# Nanobody variants against a polymerase nucleotidyl transferase domain-containing protein

The target was a polymerase nucleotidyl transferase domain-containing protein from Alphaproteobacteria.

Target sequence (possibly a single domain): MYRTLARRKADAAESRQAAVVALSARLHAFARERGGRFLLYGSAARGTMRHDSDVDLLLDFPPEVEADAWRFAEDLCTASGIESDILPLAWCTPAFAERILPQAMVLG

Starting nanobody binder, numbered sequentially along the chain: QLQLVESGGGLVQAGGSMRLSCAASGSVSGYYTGWHRQAPGKQRELVAAISDRGTDYDDSVKGRFTISRDNTKNTVYLQMNSLKVEDTAVYYCARLDKALYGPPYWGQGTQVTVSS

A model of the two together, with the target as the first chain:
């Protein structure tokens, strides 16, 4: 018996969520070592990712680390087969930041 | 090397309108371009941004400010209507290139002063 499209999407969503848990440990370790933090938000942070969900991350790092942190996070997500949506915290409007920071998972 | 030049700032009465322009020496298409402002004694904050995917606004300016761009002129605009004294700040144009993992490019800023 073969799986329906809906079942295949559900299986992919579960796998994607599990991959995000794994990469979060790596992001946490990087942030602790380099002196900064990643802020994971959206469906990945809530545990409600769909089969096509991106990993939503904000960067909160000193300017001299920011580029390295961005590249590290992008490469890590790519290696896990997951699209990332990464933005420095300074490029969030104040209203957006007020809405998402209380719910964000802080890594680092 | 990319240059961003802001213009259009000045003095305006509350309730008035003003349009800021950000002329770029290179393409604005395919990038994240934004207007930030810094009021006296406060941190610089993103007010509005535009990319190929759309626009974003802070709640404090939503409905009053409109960001737009003209890709043929490599220019990004901020139309500011119903101005309030609280909008007084230095306004900076900035461009972020997400694909290059680099720091944003910044203009030198233009002063907007709203008098009551």
């Amino acid at each position: 018996m073969y799986r329906t499209l809906a079942r295949r999407k559900a299986d992919a969503a579960e796998s994607r969520q599990a991959a995000v848990v794994a990469l979060s440990a790596r992001l946490h370790a990087f942030a602790r070592e380099r002196g900064g933090r990643f802020l994971l938000y959206g469906s990945a942070a809530r545990g409600t990712m769909r089969h096509d969900s991106d990993v939503d991350l904000l960067l909160d790092f000193p300017p001299e680390v920011e580029a390295d942190a961005w590249r590290f996070a992008e490469d890590l997500c790519t290696a896990s087969g997951i699209e990332s949506d990464i933005l420095p915290l300074a490029w969030c409007t104040p209203a957006f930041a007020e809405r998402i920071l209380p719910q964000a998972m802080v890594l680092g | 090397q990319l240059q961003l030049v802001e213009s259009g700032g000045g003095l305006v009465q509350a309730g008035g309108s003003m349009r800021l322009s950000c002329a770029a020496s290179g393409s604005v298409s395919g990038y994240y371009t934004g207007w930030h402002r810094q009021a006296p004694g406060k941190q610089r904050e993103l007010v509005a941004a535009i990319s190929d995917r759309g626009t974003d606004y802070d709640d404090s300016v939503k409905g009053r400010f409109t960001i737009s761009r003209d890709n043929t002129k490599n220019t990004v605009y901020l139309q500011m209507n119903s101005l309030k004294v609280e909008d007084t700040a230095v306004y900076y144009c900035a461009r972020l290139d997400k694909a290059l993992y680099g720091p944003p490019y910044w203009g030198q800023g233009t002063q907007v002063t709203v008098s009551s």

All complexes were modelled, and the binding outcomes drawn from them are predictions, not measurements.

## Y57I

The first edit replaced Y57 in the binder's CDR2, which only grazed target T93, with isoleucine. In short, the prediction was better binding, and Y57I was carried forward. I57 made the same marginal contact with T93, so the contacts did not explain the gain.

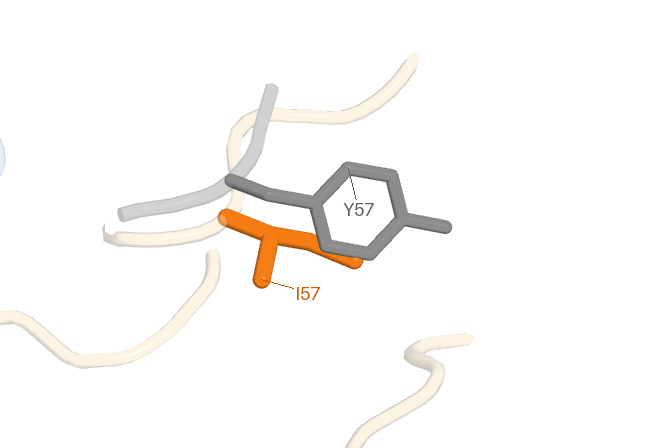
Y57I, with the old side chain gray and the new one orange; target residues, blue in the close-ups, are here too distant to be drawn. Dashes in these pictures mark polar contacts in a single prediction; some don't hold up in repeat predictions, and the text doesn't count them.

## T33M and L96G

Binder T33 in CDR1 brushed target W91, while L96 in CDR3 lay against target W70, P88 and W91. With T33M and L96G, the nanobody was predicted to be a far poorer binder than the best design so far, and the variant was dropped. It could not be placed reliably on the target. Removing a leucine from among three nonpolar rings was a plausible cause, although this variant alone could not separate the edits.

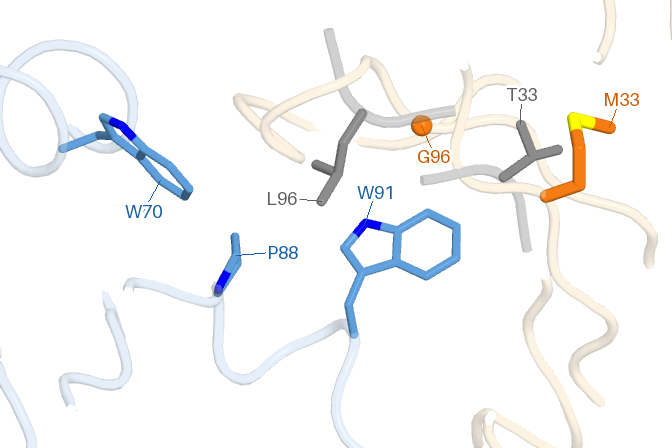
L96G and T33M, shown with target W70, P88 and W91.

## Y101D

Y101D put aspartate in place of a CDR3 tyrosine that contacted target A67, W70, R71 and E74 and hydrogen-bonded to E74. Its computed effect was to reduce binding sharply, so Y101 stayed. No dependable binding geometry emerged. Aspartate probably could not cover this helical surface as the ring had, and it would bring a negative charge near target E74.

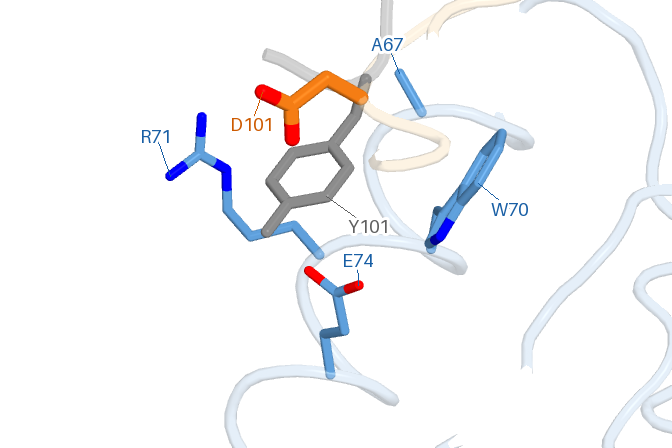
Y101D overlaid on the earlier design's pose, with target A67, W70, R71 and E74.

## L96G

Made alone, L96G removed the binder side chain that rested against target W70, P88 and W91. Modelling indicated severely impaired binding, and the leucine was retained. The variant had no well-defined placement. This edit was thus enough to account for the loss seen alongside T33M, probably because glycine gave up hydrophobic packing and loosened CDR3.

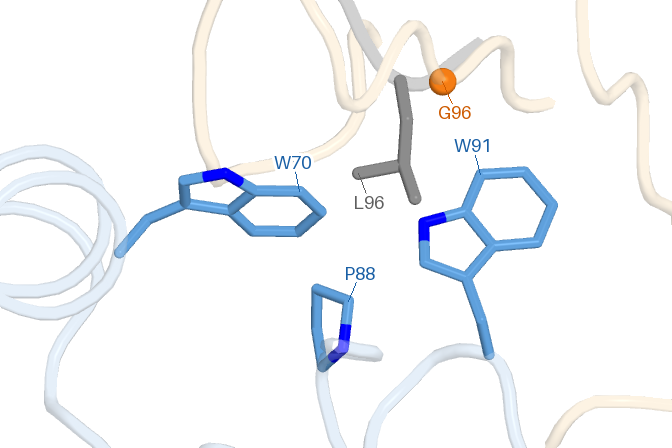
L96G beside target W70, P88 and W91.

## K98R and P104T

Both edits lay in CDR3, where, in the best design so far, K98 had no persistent target contact and P104 only skimmed target W91. For this binder, K98R with P104T was predicted to help binding, and both were carried forward.

R98 lay against target W70 and L87, formed a salt bridge with D85 and hydrogen-bonded to the backbone of I86. Binder T104 packed against target W91 and hydrogen-bonded to it. Arginine's long, charged side chain and threonine's hydroxyl each offered a plausible explanation, but the pair did not show which mattered more.

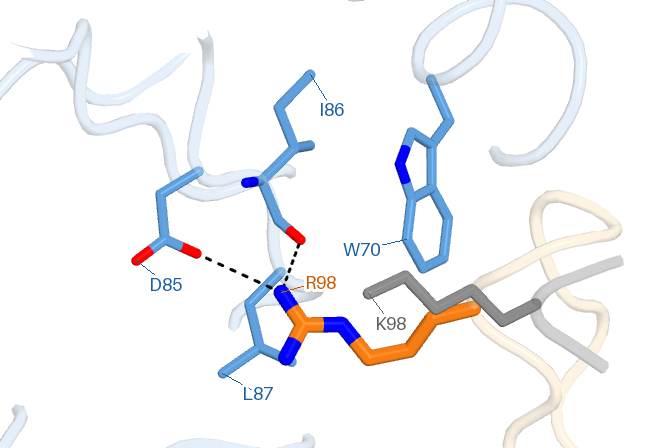
K98R with target W70, D85, I86 and L87.

## T33M

T33M alone lengthened the CDR1 side chain that lightly touched target W91. The prediction, in brief, was better binding, and this variant became the best design so far. M33 still made only glancing contact with W91, leaving the improvement unexplained by the contacts. The result further suggested that L96G had caused the loss when the two edits were paired.

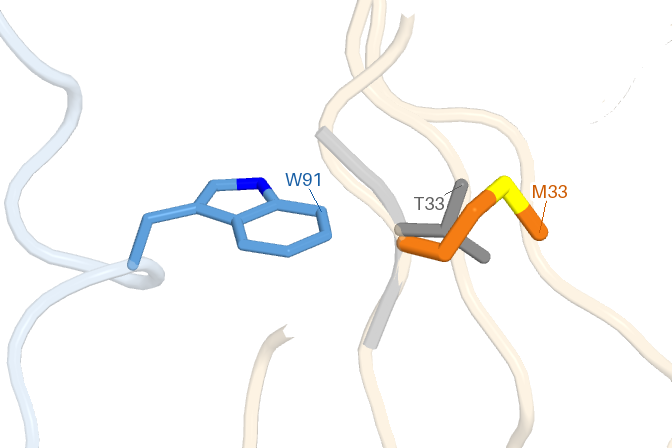
T33M beside target W91.

## R98K

R98K returned lysine to the binder position where arginine contacted target W70 and L87, paired with D85 and hydrogen-bonded to the I86 backbone. The variant was predicted to be on par with the best design so far, which kept R98.

K98 preserved the contacts with target W70 and L87 but neither polar interaction. Those bonds therefore seemed to add little, perhaps because they were offset by the cost of shedding water. By inference, P104T had supplied much of the earlier joint gain.

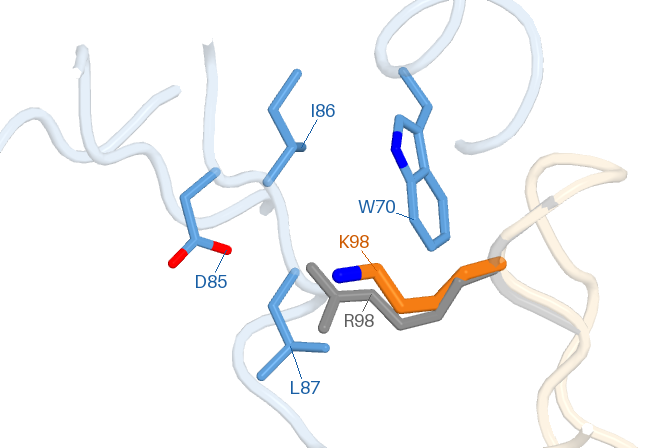
R98K with target W70, D85, I86 and L87.

## D58W and G102F

Binder D58 in CDR2 sat against target T93 and P94 and hydrogen-bonded to the A95 backbone, while G102 in CDR3 grazed target W70. What D58W and G102F did in the model was greatly reduce binding, and neither was kept. The complex could not be modelled with confidence. Tryptophan removed a hydrogen-bond acceptor and phenylalanine added bulk where there had been no side chain, so either could have been responsible.

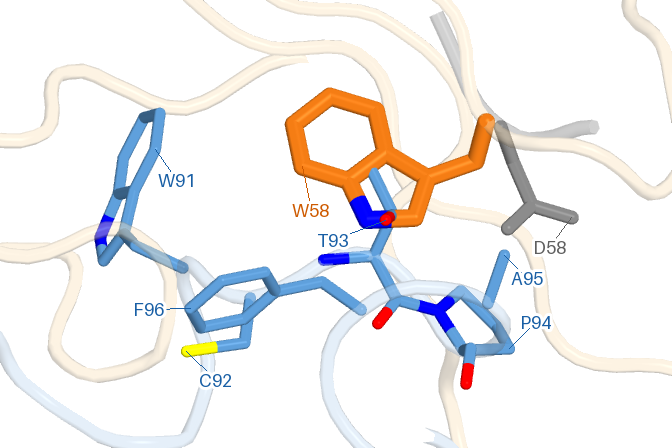
D58W overlaid on the earlier design's pose, with target W91, C92, T93, P94, A95 and F96.

## R98P and Y101F

R98P replaced the binder arginine that reached target W70 and the D85–L87 strand, and Y101F removed the hydroxyl from the tyrosine bonded to target E74. The model returned strongly impaired binding, and the pair was set aside.

The binder shifted to another pose, with P98 faintly touching target L5 and F101 brushing target K9, A12, H51 and D52. Proline may have distorted CDR3, and the missing hydroxyl may have loosened its hold on the helix, but neither effect was isolated.

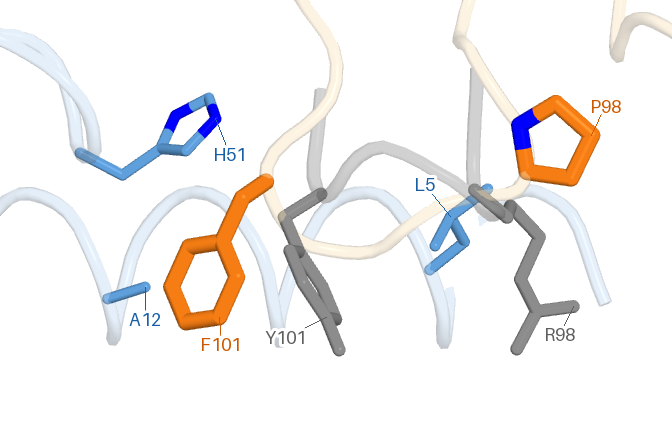
R98P and Y101F, with the earlier binder overlaid on the variant's pose and target L5, A12 and H51 drawn.

## R98K and T104V

This variant combined R98K, at the binder position facing target W70 and D85–L87, with T104V, at the threonine hydrogen-bonded to target W91. The pair was predicted to hinder binding and was not adopted.

K98 touched only target W70, V104 scarcely reached W91, and binder A49 also lost its contact with W91. Because R98K alone had been neutral, T104V was the likelier cause. Valine resembles threonine in shape but lacks its hydroxyl, which suggested that the hydrogen bond helped seat the binder on W91.

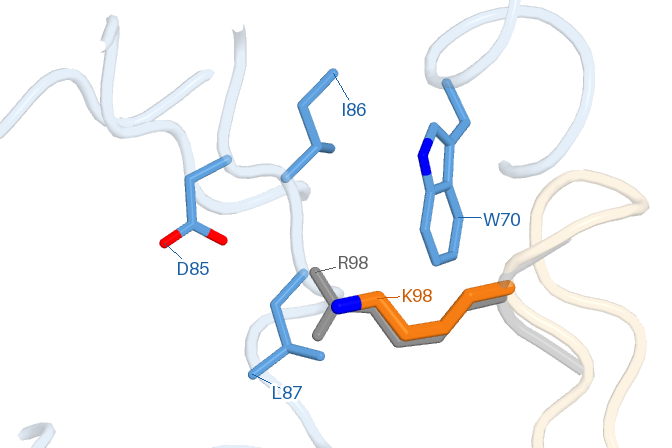
The R98K edit of this pair, with target W70, D85, I86 and L87.

## G102D

G102D added an acidic side chain to the CDR3 glycine that lay just within reach of target W70. Put briefly, binding was predicted to be far worse, and glycine stayed. The variant lacked a reliable pose, and the slight original contact did not explain so large a loss. The loop may need a backbone conformation favored by glycine, or may have no room for a side chain.

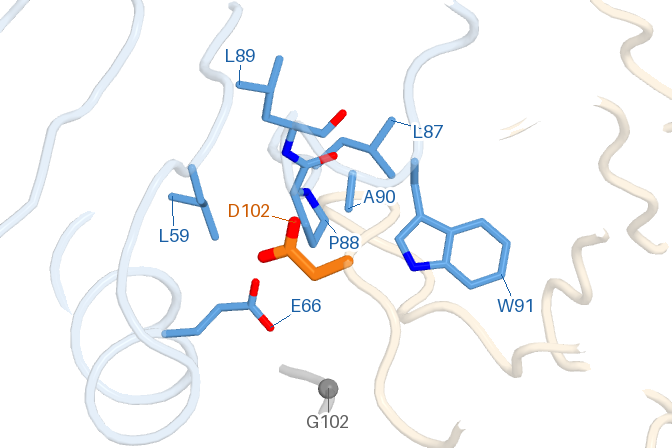
G102D overlaid on the earlier design's pose, with target L59, E66 and L87 through W91.

## D56T and A94F

Binder D56 in CDR2 made marginal contact with target T93, and A94 in CDR3 lay against target W91. Carrying D56T and A94F, the nanobody was expected to bind far more poorly than the best design so far, which stood unchanged. Its position on the target was uncertain. A phenyl ring might not fit where a methyl group had met W91, although a contribution from D56T could not be excluded.

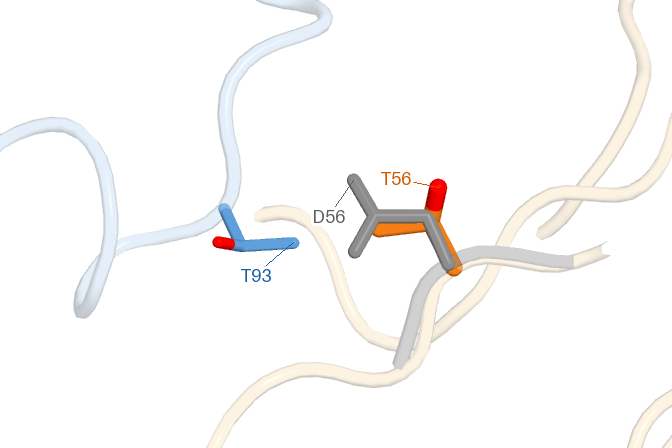
D56T overlaid on the earlier design's pose, with target T93.

## D58F and T104V

D58F and T104V replaced two hydrogen-bonding binder residues, the first bonded to the backbone of target A95 and the second to target W91. Their modelled effect was a steep reduction in binding, and both were discarded. No trustworthy pose was obtained. The loss exceeded that of the earlier variant containing T104V, suggesting that an aromatic ring at binder position 58 added a penalty of its own.

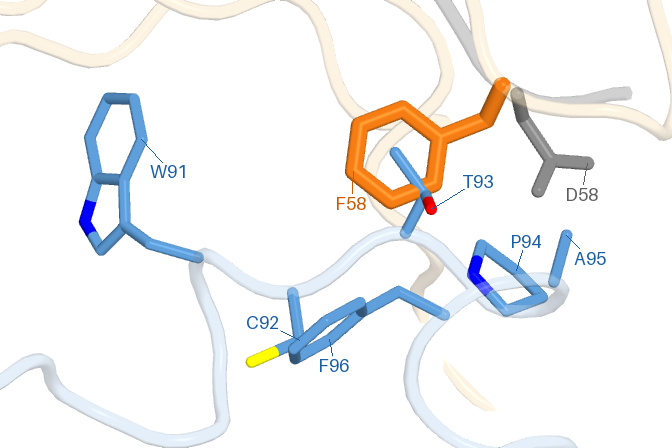
D58F overlaid on the earlier design's pose, with target W91 through F96.

## Y32L

Y32L exchanged the CDR1 tyrosine that rested on target L87 and W91 for leucine. The calculation pointed to heavily impaired binding, so Y32 remained. The binder could not be positioned with any certainty. Hydrophobic character alone appeared insufficient here, perhaps because the shorter, branched leucine could not reproduce the reach and flat face of the ring.

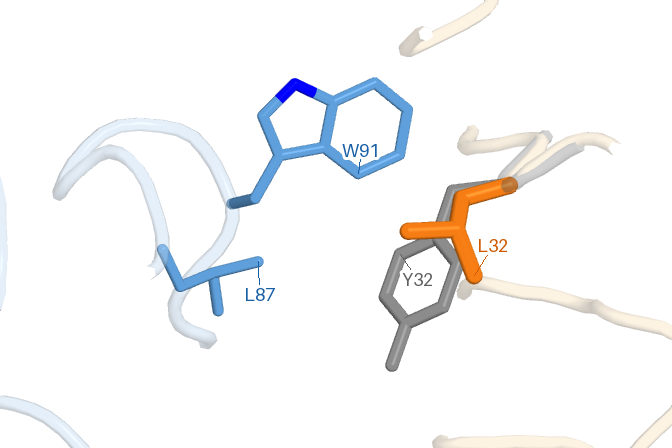
Y32L overlaid on the earlier design's pose, with target L87 and W91.

## G102N

G102N placed a neutral amide at the binder glycine that skimmed target W70. For this binder, the edit was predicted to hinder binding severely, and it was rejected. No settled pose was found. Since asparagine and aspartate fared alike, charge was unlikely to be the main problem, whereas crowding or a need for glycine's backbone freedom would fit every replacement tried here, including phenylalanine.

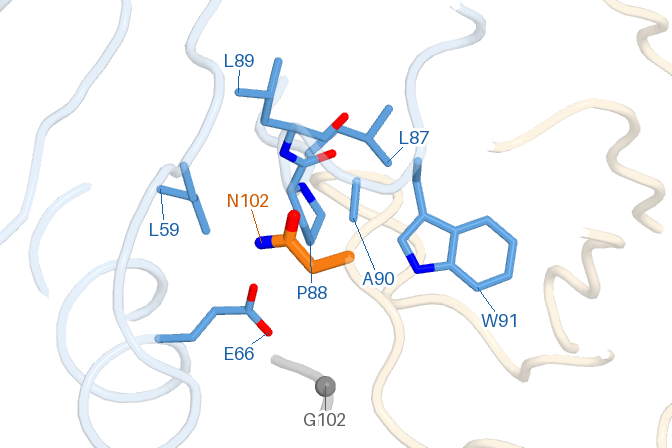
G102N overlaid on the earlier design's pose, with target L59, E66 and L87 through W91.

## R98V and Y101F

R98V shortened the binder side chain spanning target W70 and D85–L87, while Y101F removed the hydroxyl of the tyrosine bonded to target E74. In sum, the forecast was far worse binding, and neither edit was kept. The modelled placement was unreliable. Valine may have lacked the reach of arginine or lysine, but Y101F was also present in the R98P variant and could have contributed to both losses.

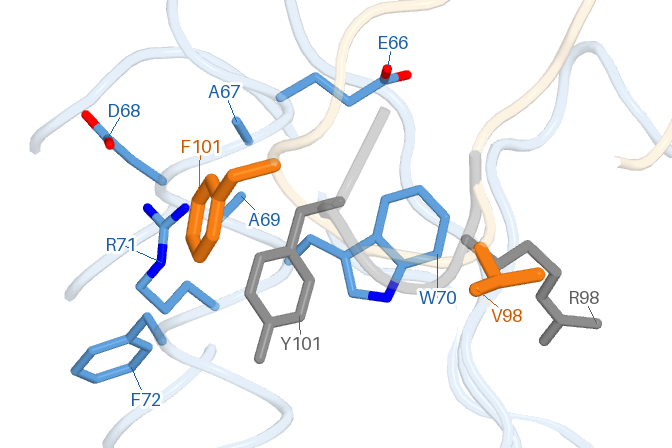
R98V and Y101F overlaid on the earlier design's pose, with target E66 through F72.

## R98K and T104P

R98K and T104P restored the binder's starting residues where arginine engaged target W70 and D85–L87 and threonine hydrogen-bonded to target W91. The result was predicted to be a much poorer binder than the best design so far and was not retained.

K98 still contacted target W70 and L87, and P104 lay against W91, but the polar interactions at both positions disappeared, as did the contact between binder A49 and W91. Given the neutrality of R98K alone, this again pointed to T104, with proline possibly adding an unfavorable backbone constraint.

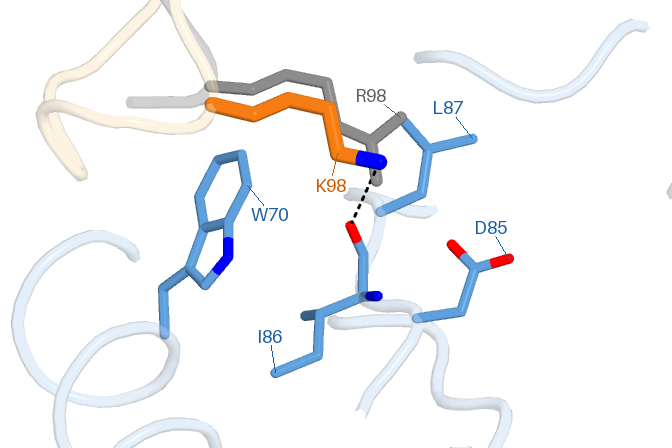
R98K in this variant, with target W70, D85, I86 and L87.

## D58L

D58L put a nonpolar side chain of similar shape in place of the CDR2 aspartate that contacted target T93, P94 and the A95 backbone. Its predicted effect was to cut binding substantially, and D58 was preserved.

L58 touched only target P94 and made no hydrogen bond. Binder E45, A49 and D59 also lost their packing against target P94, W91 and A95, respectively. Backbone NH groups at the start of a helix suit a carboxylate, so D58 probably anchored this side of the interface, consistent with the tryptophan and phenylalanine variants.

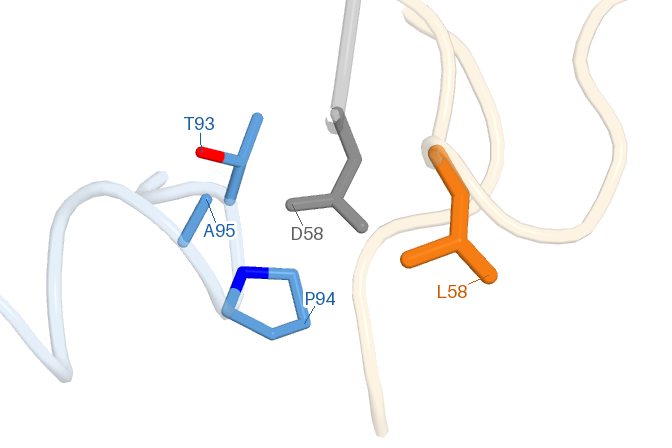
D58L with target T93, P94 and A95.

## D56T and L96K

D56T changed a binder residue at the fringe of target T93, and L96K put a charge in place of the leucine nestled among target W70, P88 and W91. Modelling gave greatly impaired binding, and the best design so far was unchanged.

T56 remained marginal. K96 formed a salt bridge with target E66 and still met W70 and W91, but no longer P88, while binder R98 lost its hold on target I86 and L87. The salt bridge apparently did not compensate for placing a charge in a nonpolar site, although D56T was never tested alone.

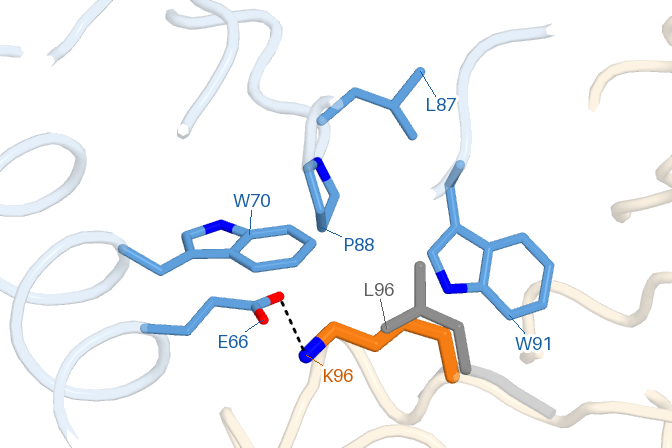
L96K with target E66, W70, L87, P88 and W91.

## T33M, Y57I, K98R and P104T together

The best design overall carried these four edits. It was predicted to bind far better than the starting nanobody, and its interface was modelled with confidence.

Final sequence: QLQLVESGGGLVQAGGSMRLSCAASGSVSGYYMGWHRQAPGKQRELVAAISDRGTDIDDSVKGRFTISRDNTKNTVYLQMNSLKVEDTAVYYCARLDRALYGPTYWGQGTQVTVSS

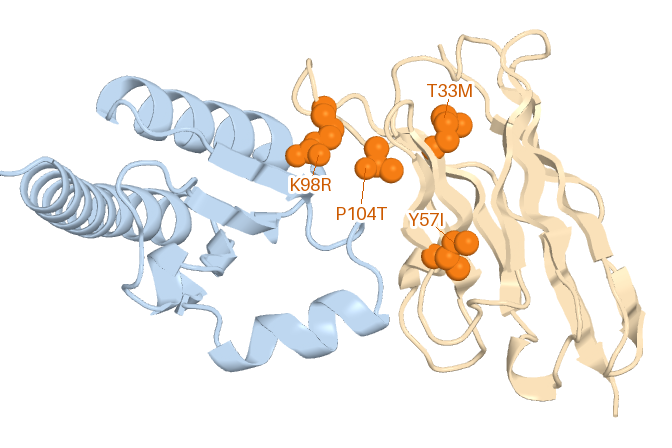
The whole final complex, with the target pale blue, the binder pale orange and the side chains that differ from the start as orange spheres.

The predictions favored a binder that surrounded target W91 and covered W70. This called for an aromatic ring at binder position 32, a nonpolar leucine at 96, a tyrosine at 101 to lie along the helix and bond to target E74, and a hydrogen-bonding threonine at 104. Binder L46 and the small A49 and A94 completed the packing around W91. At binder position 98, either arginine or lysine, both long and basic, served.

Beside this hydrophobic patch, the models favored aspartate at binder position 58 for the backbone of target A95, accompanied by the untested contacts of binder E45 with target P94 and binder D59 with target R99. Binder M33 and I57 were also preferred, although they scarcely met the target.

The predictions argued against replacing binder G102, putting hydrophobic residues at 58, removing the side chain at 96 or giving up the rings at 32 and 101. On the less direct evidence of paired edits, they also disfavored bulk at 94, a charge at 96, proline or valine at 98 combined with Y101F, and loss of the hydroxyl at 104.